Side-chain replacements in a minibinder directed at a Desulfatibacillum corrinoid adenosyltransferase

The binder covered a surface of the Desulfatibacillum corrinoid adenosyltransferase formed by a helix near the C terminus and a neighbouring loop, where aromatic and aliphatic side chains lay among charged ones. All structures and effects described here are model predictions, untested by experiment.

Target sequence: MSIYTGGGDKGKTSLLSGERVSKADPRVEAYGTLDELTAQLGVCRAQLNQFPACAPFAGMIVNIQRDLFRVGMQLSSSPKYWSKLSAPINSDDIQSLEQAIDALEKAFGLPGFFVSPGRTLAGASLHVARTICRRAERQAWAAAGDVESYALILKYINRLSDLLFSLSWTAEIRILLTEELSHGNHDAHL

Starting binder sequence: MKKKEKRREKWEKKLEEALKSVKESMEKLKEAKFDPEKQDELKDEIVRKMKRVERIIKKMEEEEE

Backbone model:
Amino acid sequence: MSIYTGGGDKGKTSLLSGERVSKADPRVEAYGTLDELTAQLGVCRAQLNQFPACAPFAGMIVNIQRDLFRVGMQLSSSPKYWSKLSAPINSDDIQSLEQAIDALEKAFGLPGFFVSPGRTLAGASLHVARTICRRAERQAWAAAGDVESYALILKYINRLSDLLFSLSWTAEIRILLTEELSHGNHDAHL
Amino acid sequence: MKKKEKRREKWEKKLEEALKSVKESMEKLKEAKFDPEKQDELKDEIVRKMKRVERIIKKMEEEEE
Repeated sequence: MSIYTGGGDKGKTSLLSGERVSKADPRVEAYGTLDELTAQLGVCRAQLNQFPACAPFAGMIVNIQRDLFRVGMQLSSSPKYWSKLSAPINSDDIQSLEQAIDALEKAFGLPGFFVSPGRTLAGASLHVARTICRRAERQAWAAAGDVESYALILKYINRLSDLLFSLSWTAEIRILLTEELSHGNHDAHL
Repeated sequence: MKKKEKRREKWEKKLEEALKSVKESMEKLKEAKFDPEKQDELKDEIVRKMKRVERIIKKMEEEEE
């Protein structure tokens, strides 16, 4: 079987439901951006795995990547078929994101304002993931024909961007603190 | 026993002061929100103050033994 089929050459593609739609369809745009987000989170996870102190953050990203497949399956189908999916997004998934944000805040505090990325590669990469997540949210709104049916998916994506901000800050501070603690002869404020 | 309690109270006061110092640097970070270079300097300042917090906590754990 070839990796290419030629079926997309005429500006059409298939949703997971089998429905043929324009490649410009809002659902195709949203699904593609979620795929991009999943890939960027893979970059973030690889970077975080270089630091043992960040292992819990890498674990959170694995769970988010699993959730994004579930979101994508719903966005690529009609709400009337969601009961046939094995794992549609539910309110517990959103609560898990909220609990993760709260845990990060208790551990290190969180800024309630924009913080520029750039001190660490992992922090900057998580900020990129956040901006992709915000684009995915806009595209999911454009794809949502019935906003009431899509409310949980939209809330999940919105809360995920908040978690990615929290992770970007916390991971950067954790990495910098790890380096500072390993410098046995350096502490200007002791 | 009174001597151990006085040492614990001394370290708890040091911890409170160190945490307050971290919070003060967080406020400076907010004030510099559109100055990326200043924010990077303040992140380094915050990390150094957090290193002091970690050392105080470690010392308090050692005194509990």

The binder had two helices joined by a loop. Its 65 residues are the only ones replaced, and residues numbered above 100 belong to the target. Each variant was made from, and compared with, the best design so far, called the template.

Replacing Val47 with Ala in the second helix was expected to enhance affinity. Valine had touched the target's Ile173, Leu176, Leu177 and Glu180, whereas alanine reached only Leu176. Elsewhere, binder Ile46 met Trp169, Arg48 met Glu180, and Glu54 formed a salt bridge with Arg174, although Met50 left Ile173 and Lys51 lost its packing against Glu180. The smaller side chain may have let the helices settle together more favorably. Ala47 was kept.

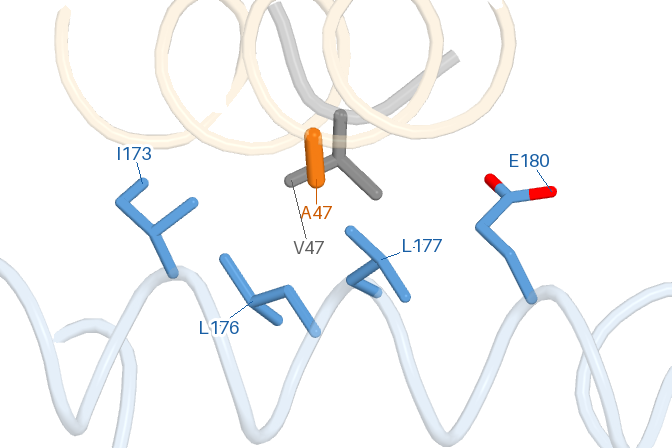
Val47 to Ala beside Ile173, Leu176, Leu177 and Glu180, with the old side chain gray, the new one orange and target residues blue. Each close-up shows one of several predicted models, with close polar atoms joined by dashes; the discussion ignores those that don't recur across predictions.

Leu19 to Gln and Glu31 to Lys, made together in the first helix, strengthened the modelled interaction. Neither position touched the target consistently before or after, although binder Lys51 gained contact with Leu177. The contacts offered no clear explanation, and neither replacement could be credited alone. Both entered the template.

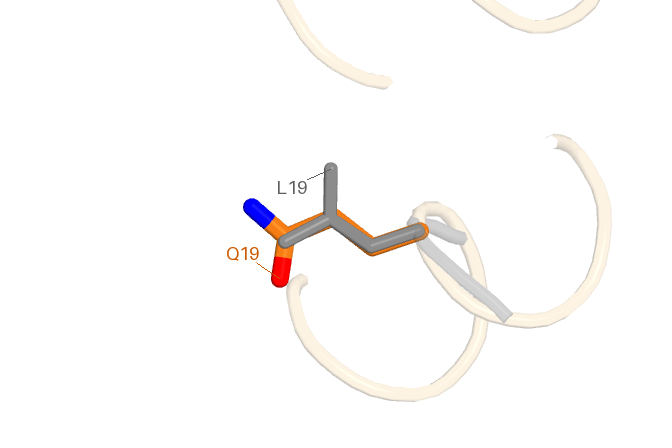
Leu19 to Gln, with no target residue close enough to be drawn.

Lys10 to Tyr left the ranking about the same. Neither side chain made lasting contact with the target from this early part of the first helix, and Lys10 stayed.

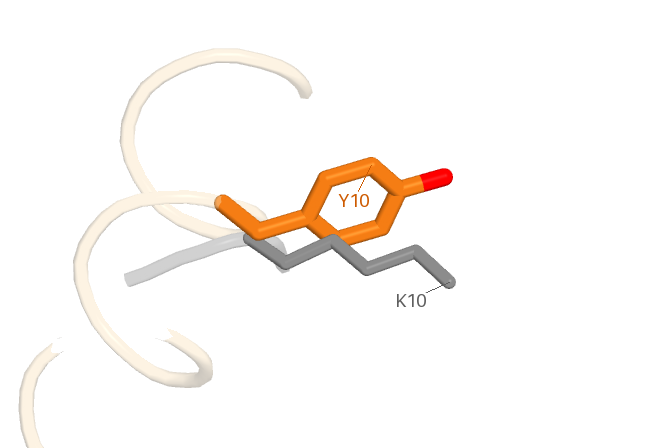
Lys10 to Tyr, with no target residue nearby.

A variant combining Pro36 to His and Lys43 to Gly ranked far worse. In the template's second helix, Pro36 only grazed the target's Ser116, but Lys43 hydrogen-bonded to the Ser116 backbone, lay against Arg119 and formed a salt bridge with Glu172. The variant could not be placed reliably on the target and was discarded. Glycine lacks a side chain for these interactions and tends to destabilize helices, a plausible cause, though His36 may have contributed.

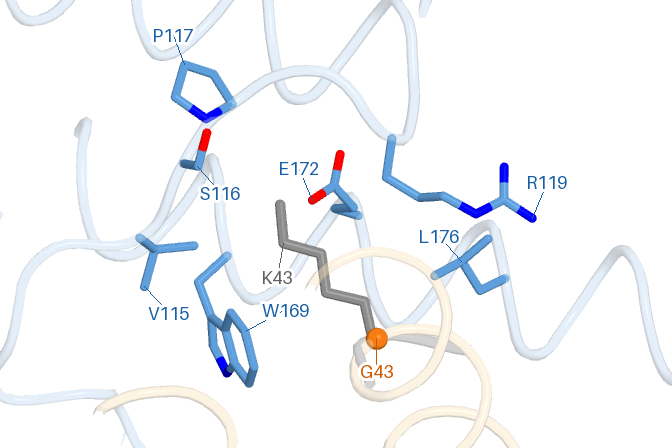
Lys43 to Gly, with the variant laid onto the earlier pose near Ser116, Arg119 and Glu172.

Leu29 to Ile in the first helix, with Lys33 to Tyr in the loop, weakened the modelled interaction. Isoleucine preserved leucine's contacts with the target's Phe113 and Trp169, while tyrosine lost the faint contact lysine had made with Phe114. Binder Met26 also shifted from Phe113 to Leu110. Either the different branching of isoleucine or the bulky ring could have disturbed the fit, and neither was retained.

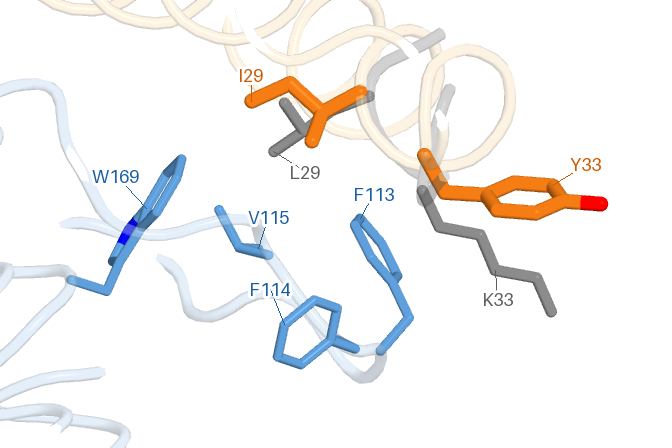
Leu29 to Ile and Lys33 to Tyr near Phe113, Phe114 and Trp169.

Met50 to Thr, in the second helix, made little difference to predicted affinity. Methionine had rested against the target's Phe108, and the shorter threonine met Leu177 instead, while binder Met26 lost Phe113. One hydrophobic contact apparently substituted for another. The template kept Met50.

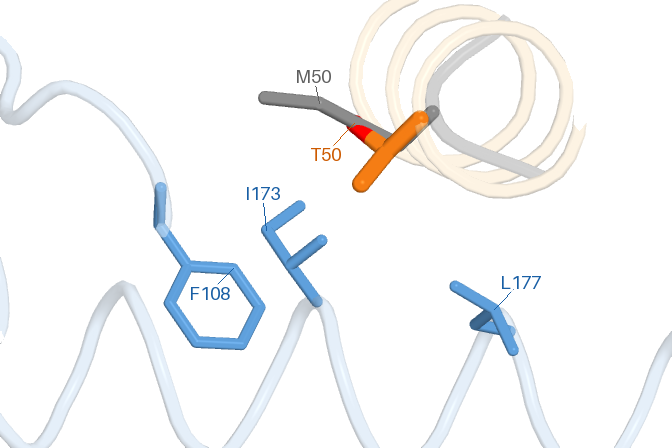
Met50 to Thr among Phe108, Ile173 and Leu177.

Changing both Asp40 and Lys43 to Trp was expected to reduce affinity greatly. Asp40 had lain against the target's Arg119, beside the hydrogen bond and salt bridge made by Lys43. No dependable binding arrangement emerged for the variant, which was dropped. The large rings removed both charges and probably crowded this polar site, but their effects could not be separated.

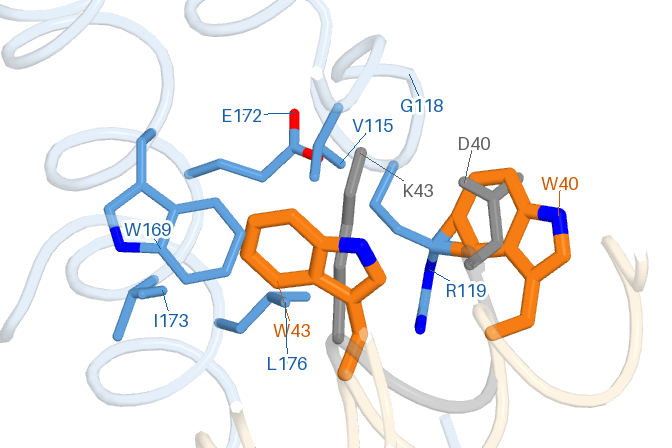
Asp40 to Trp and Lys43 to Trp near Arg119, Trp169 and Glu172.

Asp40 to Ser, on its own, ranked worse. Serine only brushed the target's Arg119, where aspartate had made firmer contact. This suggested that the reach or negative charge of aspartate suited the positive arginine, and Asp40 remained.

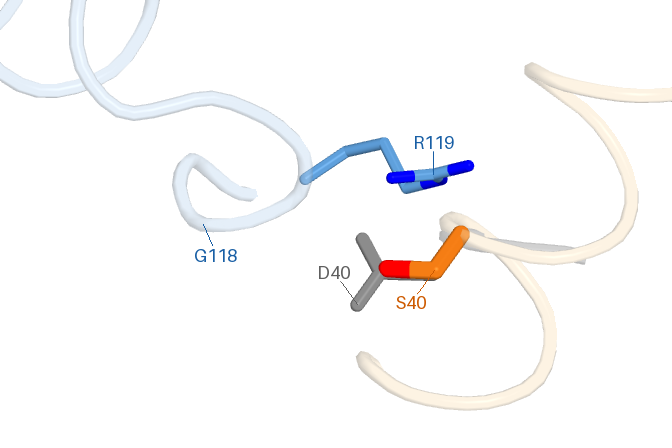
Asp40 to Ser beside Gly118 and Arg119.

With Met26 changed to Arg in the first helix, the modelled interaction became weaker. Methionine had nestled among the target's Pro111, Phe113 and Trp169. Arginine held on to Trp169 but exchanged the others for Gly109, while binder Ala47 picked up Leu177. A charged group was probably a poorer match for this cluster of rings than flexible, nonpolar methionine, which was retained.

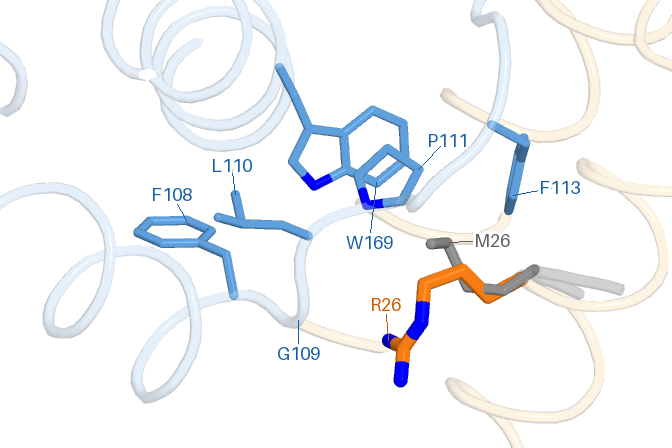
Met26 to Arg near Gly109, Pro111, Phe113 and Trp169.

Asp40 to Glu together with Lys43 to Tyr ranked far worse. The variant had no trustworthy placement, so its contacts could not be assessed. Glutamate preserved the negative charge near the target's Arg119, but tyrosine could not form a salt bridge with Glu172. Loss of Lys43 was common to all three severe declines up to this point, making it the likely cause, although it was never replaced alone. The template was unchanged.

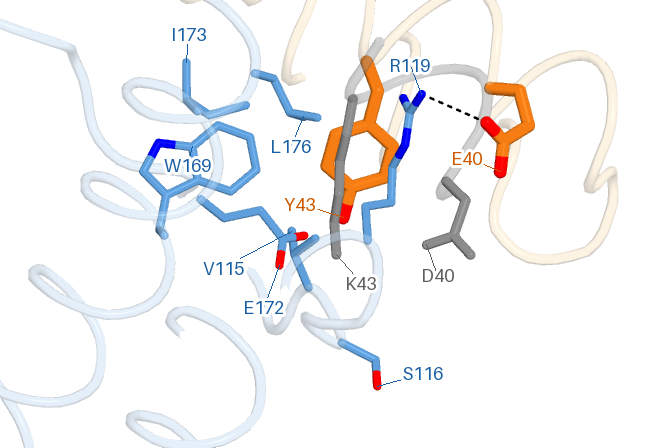
Asp40 to Glu and Lys43 to Tyr near Ser116, Arg119 and Glu172.

The replacement of Leu29 with Asn was expected to reduce affinity sharply. Leucine had sat against the target's Phe113 and Trp169, and without it the binder's position became uncertain. Asparagine is similar in size but polar, so hydrophobic contact with these rings appeared important. Leu29 stayed.

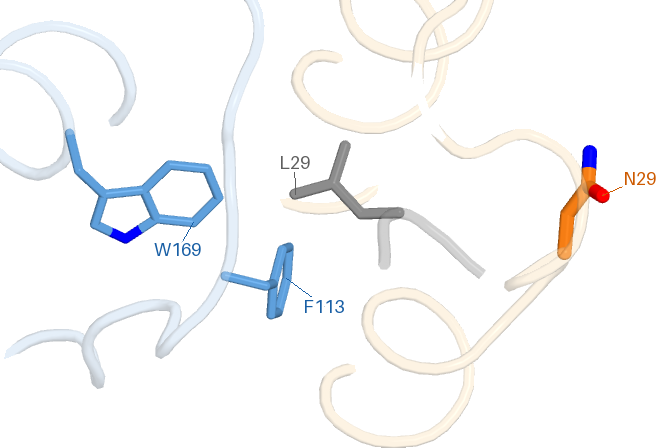
Leu29 to Asn, with the variant laid onto the earlier pose beside Phe113 and Trp169.

Lys33 to Gln in the loop, paired with Lys51 to Ala in the second helix, ranked better. Where Lys33 had scarcely reached the target's Phe114, glutamine lay against Phe113 and Phe114 and hydrogen-bonded to the Phe114 backbone. Ala51 kept lysine's contact with Leu181 but not Leu177. Binder Met50 regained Ile173, while Met26 lost Phe113 and Ile46 lost Trp169. The new hydrogen bond and the removal of a charge beside the leucines could each have helped. Both replacements were carried forward.

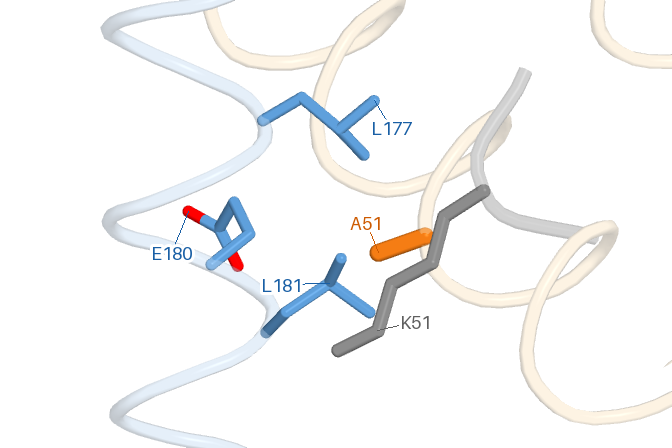
Lys51 to Ala beside Leu177, Glu180 and Leu181.

Trp11 to Leu with Lys20 to Gln left the modelled interaction essentially unchanged. Both first-helix positions stayed clear of the interface, and the pair was not adopted.

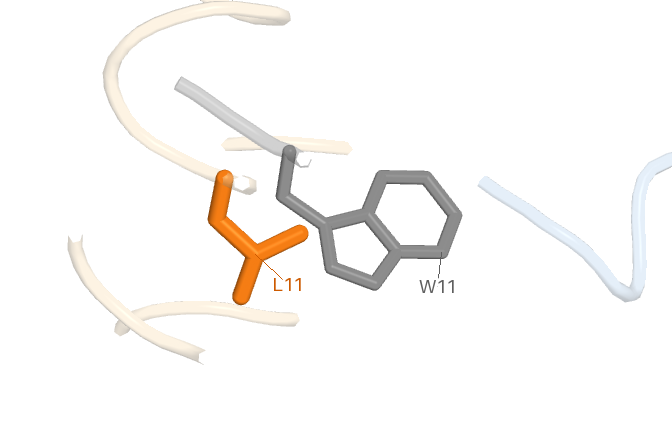
Trp11 to Leu, with no target residue within drawing range.

A variant carrying Arg8 to Ala and Met50 to Phe ranked about level with the template. Position 8 did not engage the target in either form. Phe50 met the target's Phe108 in place of Ile173, and binder Ile46 recovered Trp169. As with threonine, position 50 seemed able to trade hydrophobic partners without net benefit. Neither replacement was kept.

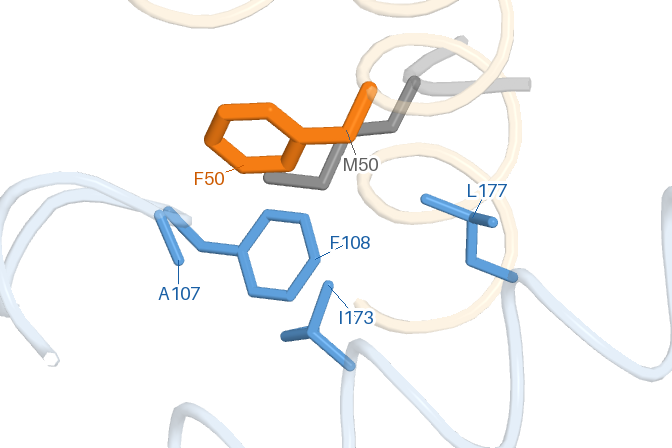
Met50 to Phe near Phe108, Ile173 and Leu177.

Lys10 to Tyr, made on the updated template, had no appreciable effect on predicted affinity. The position again lay away from the target, and although binder Gln33 lost contact with Phe113, the ranking held. Lys10 was left in place.

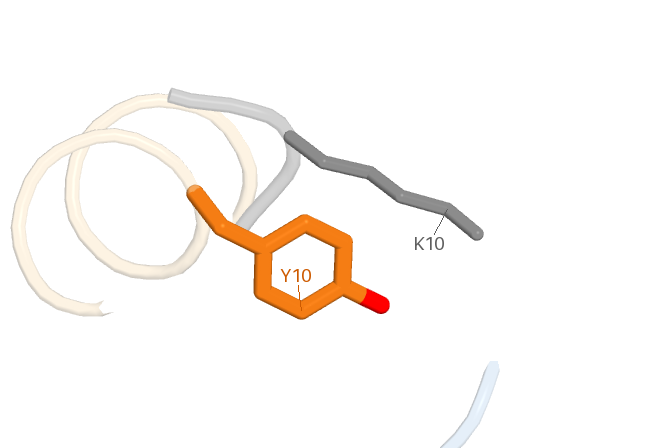
Lys10 to Tyr on the updated template, with no target residue nearby.

Glu16 to Ala also ranked about the same. Neither side chain engaged the target from this first-helix position. Binder Gln33 lost its packing against Phe114 without evident cost, and the template stood.

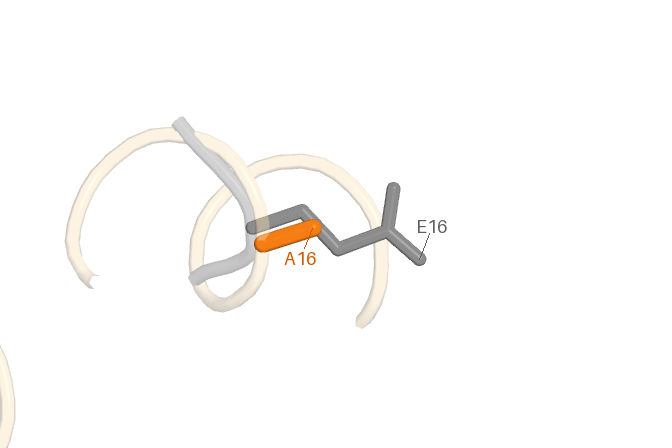
Glu16 to Ala, with no target residue close enough to be shown.

The best design overall carried Leu19 to Gln, Glu31 to Lys, Lys33 to Gln, Val47 to Ala and Lys51 to Ala. It ranked far better than the starting binder, and its interface was predicted with confidence.

Final binder sequence: MKKKEKRREKWEKKLEEAQKSVKESMEKLKKAQFDPEKQDELKDEIARKMARVERIIKKMEEEEE

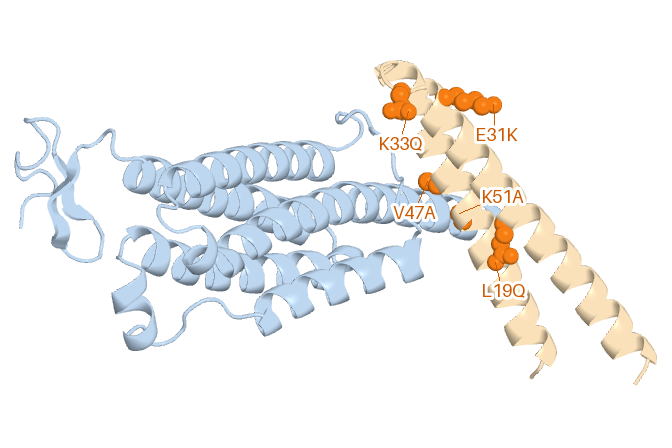
The final complex, with the target pale blue, the binder pale orange and side chains that differ from the start as orange spheres.

Against this target, the predictions favored nonpolar side chains at binder positions 26 and 29, with methionine and leucine covering the target's Pro111, Phe113 and Trp169. Beside them, they favored polar partners for the target loop: Gln33 and Gln39 bonded to its backbone, Asp40 and Asp44 faced Arg119, and Lys43 linked the Ser116 backbone to Glu172. Along the target helix, small alanine was preferred at position 47, against Leu176, and probably suited position 51, against Leu181, although that replacement was made only in a pair. Position 50 tolerated varied side chains, and positions 8, 10, 11, 16 and 20 offered no gain. The models argued against charged or polar replacements in the aromatic cluster, shortening Asp40, and exchanging Lys43 for glycine or an aromatic residue.